# Fitting a helical minibinder to a LIC12192 family protein

A surface that mixes hydrophobic and charged side chains poses a chemical problem: a binder must cover the nonpolar patches without stripping water from charges that then find no partner. The target here, a sporadic carbohydrate cluster protein of the LIC12192 family from Alphaproteobacteria, presents such a site. Every structure and outcome below is computed, and none comes from measurement.

Target sequence: MLSNKKGYRGYIVSRPVDDHRVPQHIQNVVIREYAEKREMQYLLSVTEYSMSGSYLILEQALDELSGIEGIILYSMFALPALPAQRLSIYRRVLDAGCSLHAAVERFALRGEEDIERWENVLITAALCGDVNYKQIEEWLT

The starting binder has 80 residues in three helices: MSEEEKEKILRILRAGIKLIKHFTDKQKDANEEDIERFKELLEKILKFFRSDENDEDDEEKLEDNVEELKEILKKWMPLR

A model of the two together, with the target as the first chain:
Amino acid sequence: MLSNKKGYRGYIVSRPVDDHRVPQHIQNVVIREYAEKREMQYLLSVTEYSMSGSYLILEQALDELSGIEGIILYSMFALPALPAQRLSIYRRVLDAGCSLHAAVERFALRGEEDIERWENVLITAALCGDVNYKQIEEWLT
Amino acid sequence: MSEEEKEKILRILRAGIKLIKHFTDKQKDANEEDIERFKELLEKILKFFRSDENDEDDEEKLEDNVEELKEILKKWMPLR
Repeated sequence: MLSNKKGYRGYIVSRPVDDHRVPQHIQNVVIREYAEKREMQYLLSVTEYSMSGSYLILEQALDELSGIEGIILYSMFALPALPAQRLSIYRRVLDAGCSLHAAVERFALRGEEDIERWENVLITAALCGDVNYKQIEEWLT
Repeated sequence: MSEEEKEKILRILRAGIKLIKHFTDKQKDANEEDIERFKELLEKILKFFRSDENDEDDEEKLEDNVEELKEILKKWMPLR
């Protein structure tokens, strides 16, 4: 049976990502450019609800996986904070034969080996908290 | 390695991630080879921190990787 999977669903949010609110049109521009550079068919985006802790729209995108090639998140920080919830998402994407992408960070998850790479970034952010660029400049000199 | 030094290195990695996001959001051109190298360094450094069996060669590689990471961020900080 031939695959009829077509294109990549964008996923944006209407709430802060990594403590930074990003206008929705910027998120869509970032996703579109990510897809165009990689010759991926962009299917437009769905927008997650602003309520903290809601992933209802992400679940709907995951339910689409049988008909699409993957999901392009604006950012990997749009994923749930709990590692177990993220691992479940990665598994669903991979089990469907799809890929997951983080447009801002320019990361792709196409296989089991990529899960550790994604989690490394997310765990590093959780351990470090917010960034003080002045302090970083001092450490670099 | 002290926990304080480890925390500094992790914060530099965190800053690099935020800078990549900033460049992408502002549609600024950052060197793509440097972005890919940063991601490689991040993976190598975190593998080192997770390992309990690092030898002298691994510690020397960490120092080299951290120095290279600092050089990349030195390029990026003025661009923001």

Each variant is built from and compared with the template, meaning the best design so far. Mutations always refer to the binder, and they carry forward only when a variant becomes the template.

## Helix 1 at the target's C-terminal helix

A15E puts glutamate in place of binder Ala15, which rests against target Ile136. The variant ranks lower, and the calculation cannot place it reliably on the target. A likely reason is that a larger, charged side chain sits poorly against a nonpolar neighbor.

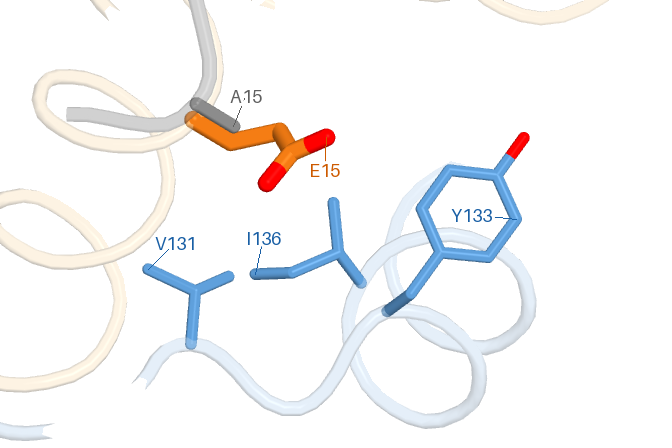
A15E near target Val131, Tyr133 and Ile136, with the old side chain gray, the new one orange and target residues blue. The close-ups each come from a single predicted structure, whose polar contacts are dashed; the discussion ignores those that don't recur across predictions.

I12L exchanges binder Ile12, which touches target Trp139, for its isomer leucine. Computed binding goes up sharply, and this variant becomes the template. Leu12 keeps the tryptophan contact and also reaches target Ile136. Leucine branches farther from the backbone and generally suits helices better, so both shape and helix stability may contribute.

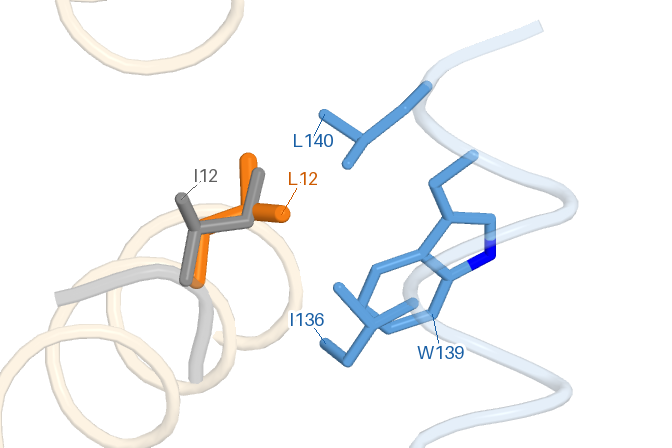
I12L beside target Ile136, Trp139 and Leu140.

## Nonpolar contacts across the three helices

On helix 2, I35A shortens binder Ile35, which lies against target Arg106. The mutation is predicted to impair binding severely, and no dependable model of the complex emerges. Arginine has a hydrocarbon stem beneath its charged tip, and alanine is probably too short to cover it.

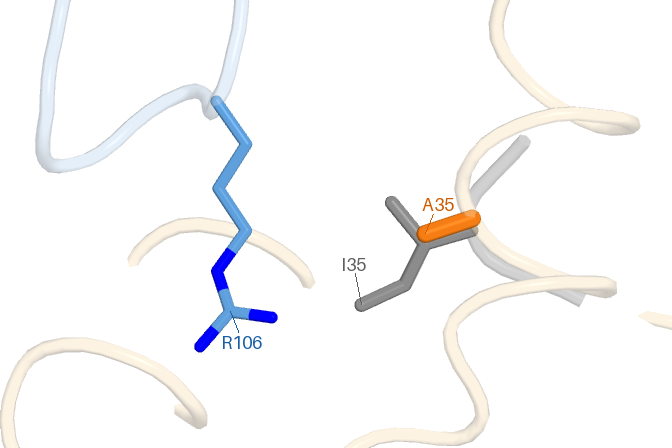
I35A next to target Arg106.

L10V and L46N come together. Binder Leu10 only grazes target Thr124, Leu127 and Cys128, while binder Leu46 meets target Asn120. The pair ranks far lower, with its placement on the target uncertain. Both replacements remove nonpolar surface and favor helices less than leucine does, so either could be responsible.

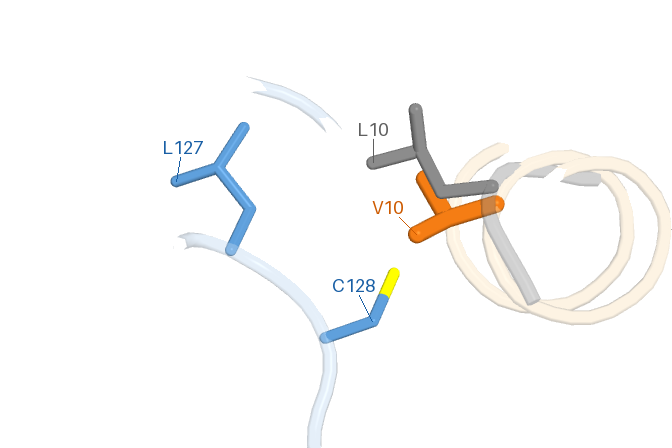
L10V, laid onto the template's pose, near target Leu127 and Cys128.

In helix 3, L73F enlarges binder Leu73, a neighbor of target Leu140. Computed binding goes down. The ring adds a contact with target Ile136, but binder Ala15 loses its own contact there, and other helix 1 contacts shift. The extra bulk may disturb an existing fit.

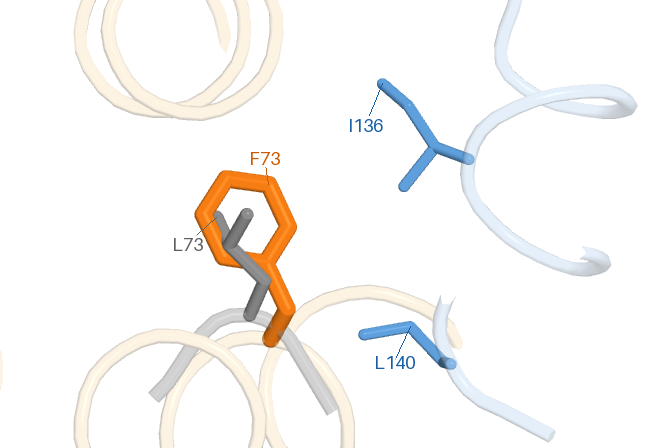
L73F with target Ile136 and Leu140.

## Charges and their neighbors on helices 1 and 2

K8L replaces binder Lys8, which lies along target Trp139, and the accompanying E32V replaces binder Glu32, which forms a salt bridge with target Arg106. The calculation strongly disfavors the pair. Leu8 still touches the tryptophan, but Val32 has no lasting partner, and binder Asp29 now sits near the like charge of target Glu33. Poorer electrostatics is a plausible cause, although neither mutation is tested alone.

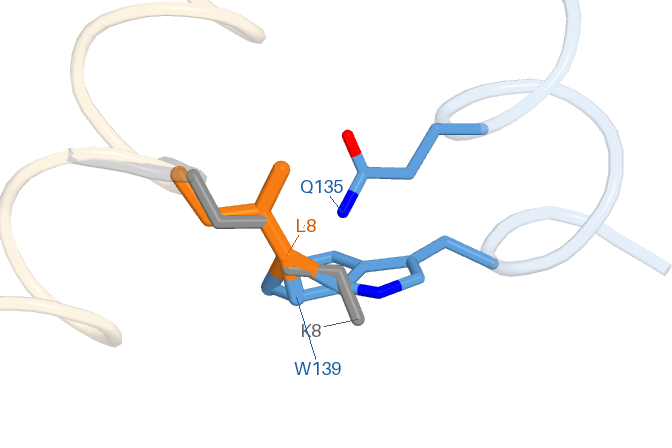
K8L near target Gln135 and Trp139.

R14K changes binder Arg14, which pairs with target Asp18 and leans on target Ala125, Cys128 and Val131. This is predicted to weaken binding. Lys14 makes hydrogen bonds to the target backbone at Leu127 and Gly129 but gives up the salt bridge, which binder Lys21 takes over. Positive charge alone seems not to substitute for arginine's reach and broad tip.

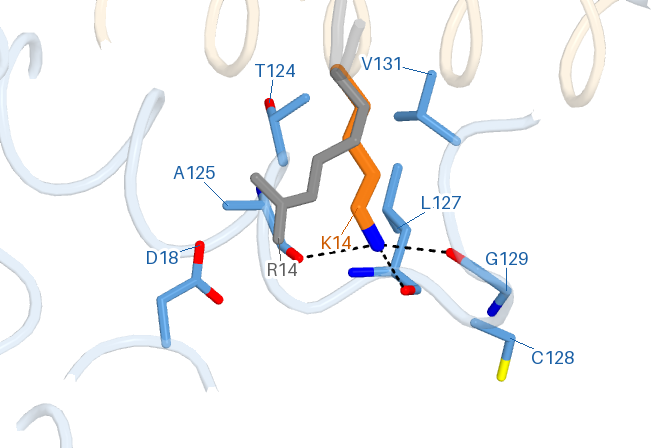
R14K among target Asp18, Ala125, Leu127, Cys128, Gly129 and Val131.

L42K introduces a charge at binder Leu42, which sits against target Asn120 and Val121. Computed binding drops steeply, and the bound arrangement is no longer well defined. The lysine would probably have to shed water beside the valine with little compensation.

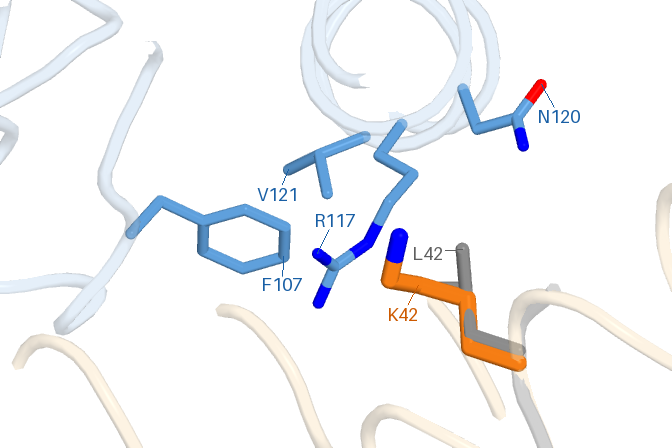
L42K, superimposed on the template's pose, with target Phe107, Arg117, Asn120 and Val121.

R11K substitutes lysine for binder Arg11, which touches target Trp139. The ranking is essentially unchanged, so the template keeps arginine. Lys11 retains that contact and adds target Cys128 and Val131. Either long, basic side chain appears adequate here, in contrast to the same swap at position 14.

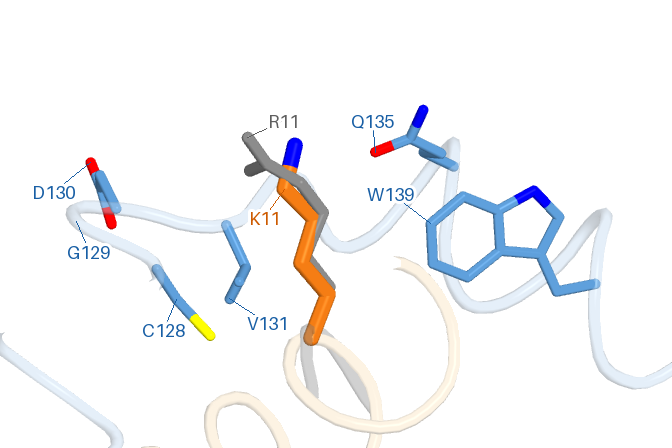
R11K beside target Cys128, Val131 and Trp139.

## Helix 3 and the target's loops

K70Y places an aromatic ring at binder Lys70, next to target Leu140. Predicted binding stays about level, and the mutation is not retained. Tyr70 meets the same leucine, suggesting that a ring offers little beyond what the lysine stem supplies.

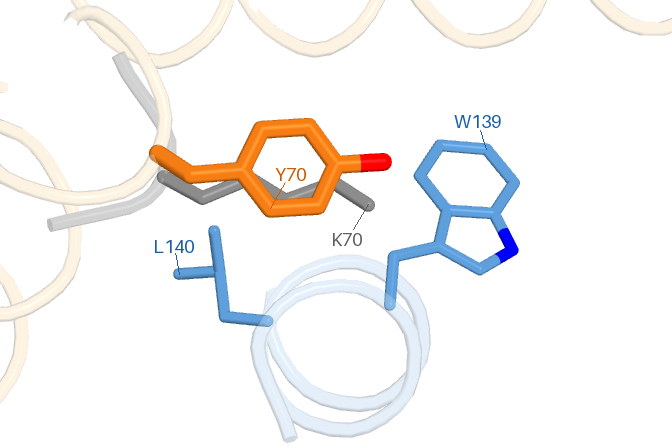
K70Y near target Trp139 and Leu140.

M77F alters binder Met77, which nestles among target Tyr133, Ile136 and Glu137. The variant is disfavored by the calculation. Phenylalanine keeps these neighbors and adds target Leu140, so the contacts do not explain the result. Flexible methionine may simply fit with less strain.

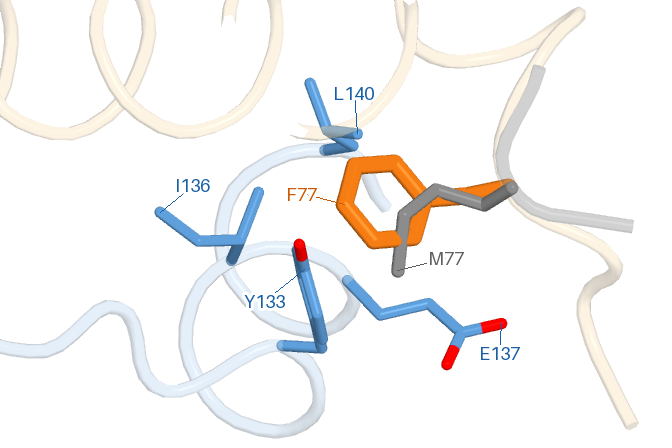
M77F among target Tyr133, Ile136, Glu137 and Leu140.

K21F and H22E change adjacent residues of helix 1. Binder Lys21 touches target Tyr74 and Val104 and hydrogen-bonds to the tyrosine, whereas binder His22 has no persistent partner. The pair is predicted to improve binding and joins I12L in the template. Phe21 gives up the hydrogen bond but settles among target Val17, His20, Val22, Tyr74, Ser75 and Val104. Glu22 meets target His20 and hydrogen-bonds to target Tyr133. Filling the loop-lined hollow and adding a polar link could both help, and their contributions cannot be separated.

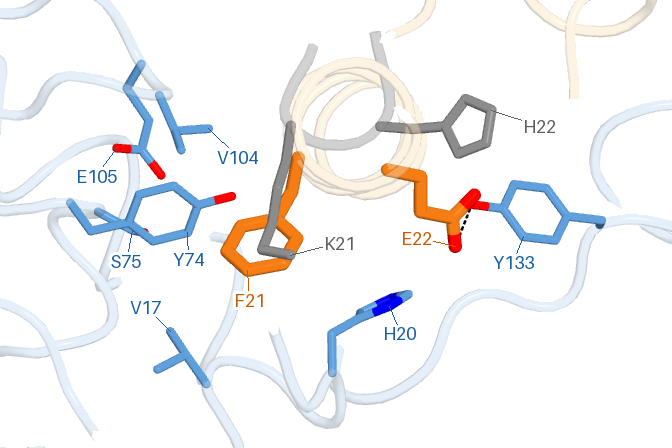
K21F and H22E with target Val17, His20, Tyr74, Ser75, Val104 and Tyr133.

Back on helix 3, K74I replaces binder Lys74, another neighbor of target Leu140. Computed binding hardly moves, leaving the template as it is. Ile74 makes the same contact, and, as at position 70, a more hydrophobic side chain seems to add little.

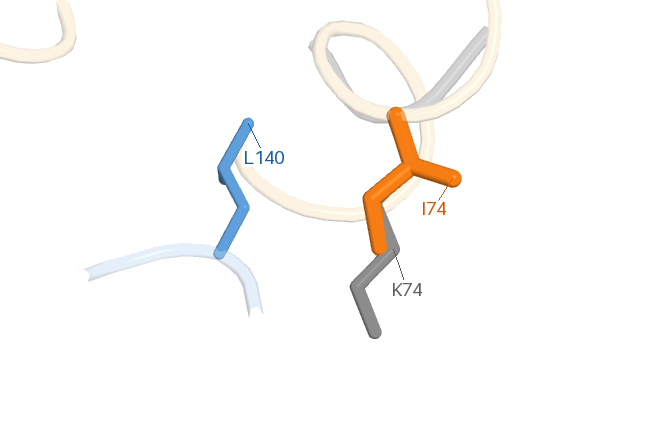
K74I next to target Leu140.

## The ends of the interface

E32W is combined with R80M. Binder Glu32 forms salt bridges with target Lys37 and Arg106 in this template, and the binder's terminal Arg80 rests on target Tyr133. This variant ranks lower. Both new side chains keep their neighbors, but tryptophan cannot form salt bridges. Their loss may matter, as with E32V, though a second mutation again clouds the reading.

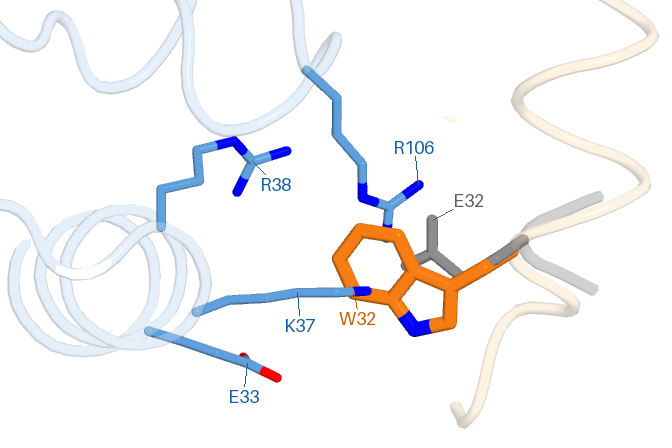
E32W near target Glu33, Lys37, Arg38 and Arg106.

R80Y changes only binder Arg80, beside target Tyr133. It is predicted to impair binding. Tyr80 preserves that contact, while distant binder Leu42 loses touch with target Asn120, as in the preceding variant. No local explanation is evident, but the result cautions against blaming E32W alone for the earlier decline.

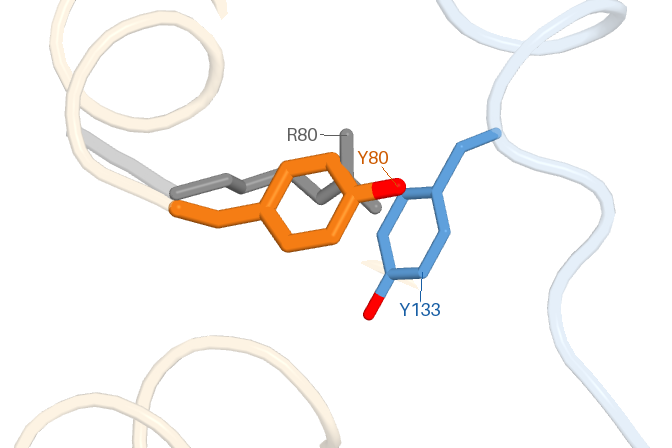
R80Y beside target Tyr133.

## Helices 1 and 2 around the target's Val121 helix

R14V puts a short, branched residue at binder Arg14, which here pairs with target Asp18, touches target Ala125, Cys128 and Val131, and hydrogen-bonds to the backbone of target Gly129. Computed binding falls by a wide margin. Val14 touches target Thr124, Ala125 and Cys128 but makes neither polar interaction. Together with R14K, this suggests that the position needs both length and a polar tip, best supplied by arginine.

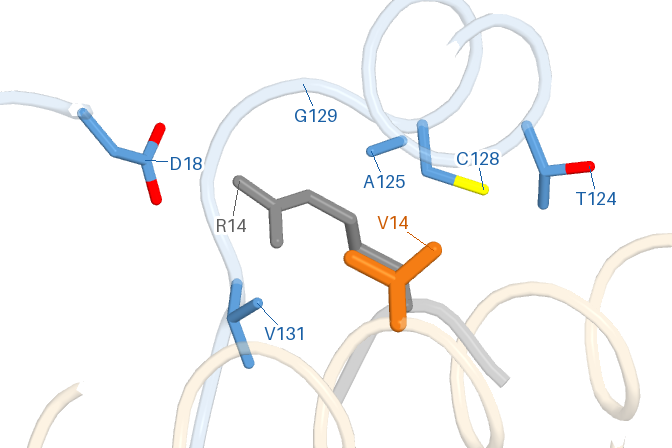
R14V with target Asp18, Thr124, Ala125, Cys128, Gly129 and Val131.

K39Y replaces binder Lys39, which touches target Phe107 and hydrogen-bonds to the target backbone at Glu105 and Arg106. The calculation favors this variant, and it becomes the template. Tyr39 loses those hydrogen bonds but lies against target Glu105, Phe107 and Val121, while binder Glu43 gains a hydrogen bond to target Asn120. The ring probably covers the nonpolar patch between strand and helix better than lysine does.

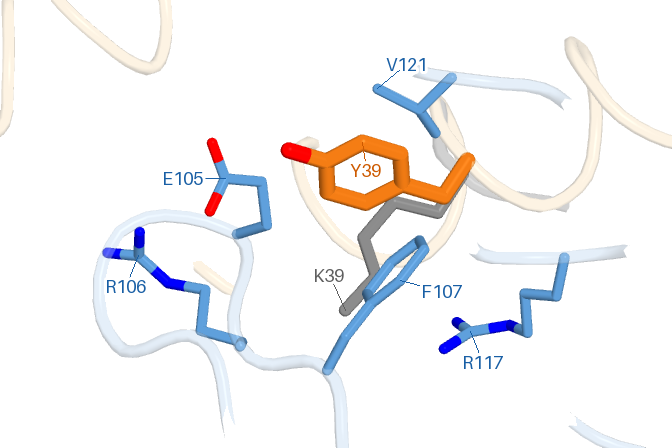
K39Y among target Glu105, Arg106, Phe107 and Val121.

A15W and Y39W place tryptophan at binder Ala15, against target Ile136, and at binder Tyr39, against target Glu105, Phe107 and Val121. Together they are predicted to weaken binding. Trp15 spreads over target Val131, Tyr133, Ile136 and Leu140, and Trp39 adds a hydrogen bond to the backbone of target Glu105. However, binder Arg11 and Arg14 lose their hydrogen bonds to the target backbone. Crowding at position 15 could displace them, but neither mutation is isolated.

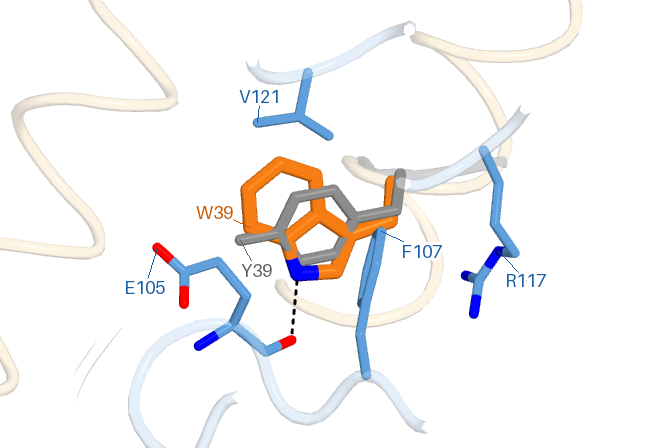
Y39W near target Glu105, Phe107, Arg117 and Val121.

L42E brings a negative charge to binder Leu42, still against target Asn120 and Val121. The variant ranks far lower. Glu42 stays beside the asparagine and hydrogen-bonds to target Thr124, but loses the valine. Since lysine also fares badly here, the position seems to need a nonpolar side chain rather than a charge of either sign.

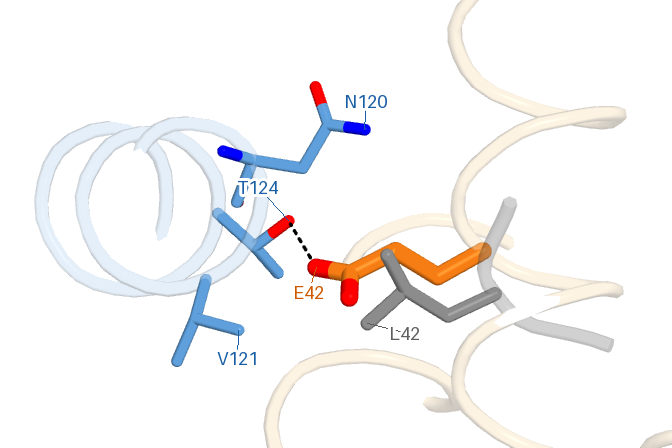
L42E beside target Asn120, Val121 and Thr124.

## The interface as a whole

The best design overall carries I12L, K21F, H22E and K39Y. It ranks far higher than the start, and its interface is predicted with confidence.

Final sequence: MSEEEKEKILRLLRAGIKLIFEFTDKQKDANEEDIERFYELLEKILKFFRSDENDEDDEEKLEDNVEELKEILKKWMPLR

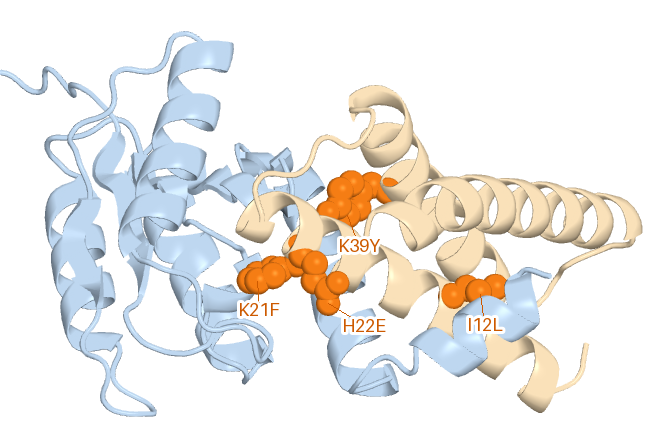
The whole final complex, with the target pale blue, the binder pale orange and side chains that differ from the start as orange spheres.

Against this target, the predictions favor nonpolar side chains matched to the space available. On binder helix 1, that means leucine at 12 against target Ile136 and Trp139, and probably a small residue at 15. Phenylalanine at 21 and glutamate at 22 are favored as a pair. On helix 2, the preferences are isoleucine at 35 against target Arg106, tyrosine at 39 over target Phe107 and Val121, and leucine at 42 beside that same valine.

Among the charged contacts, the predictions favor binder Arg14 reaching target Asp18 and, less certainly, binder Glu32 near target Lys37 and Arg106. Binder positions 11, 70 and 74 tolerate the replacements tried. The changes to avoid are a charge at 42, glutamate at 15, shorter side chains at 14 or 35, and aromatic rings at 73, 77 or 80, even when a ring appears to touch more of the target.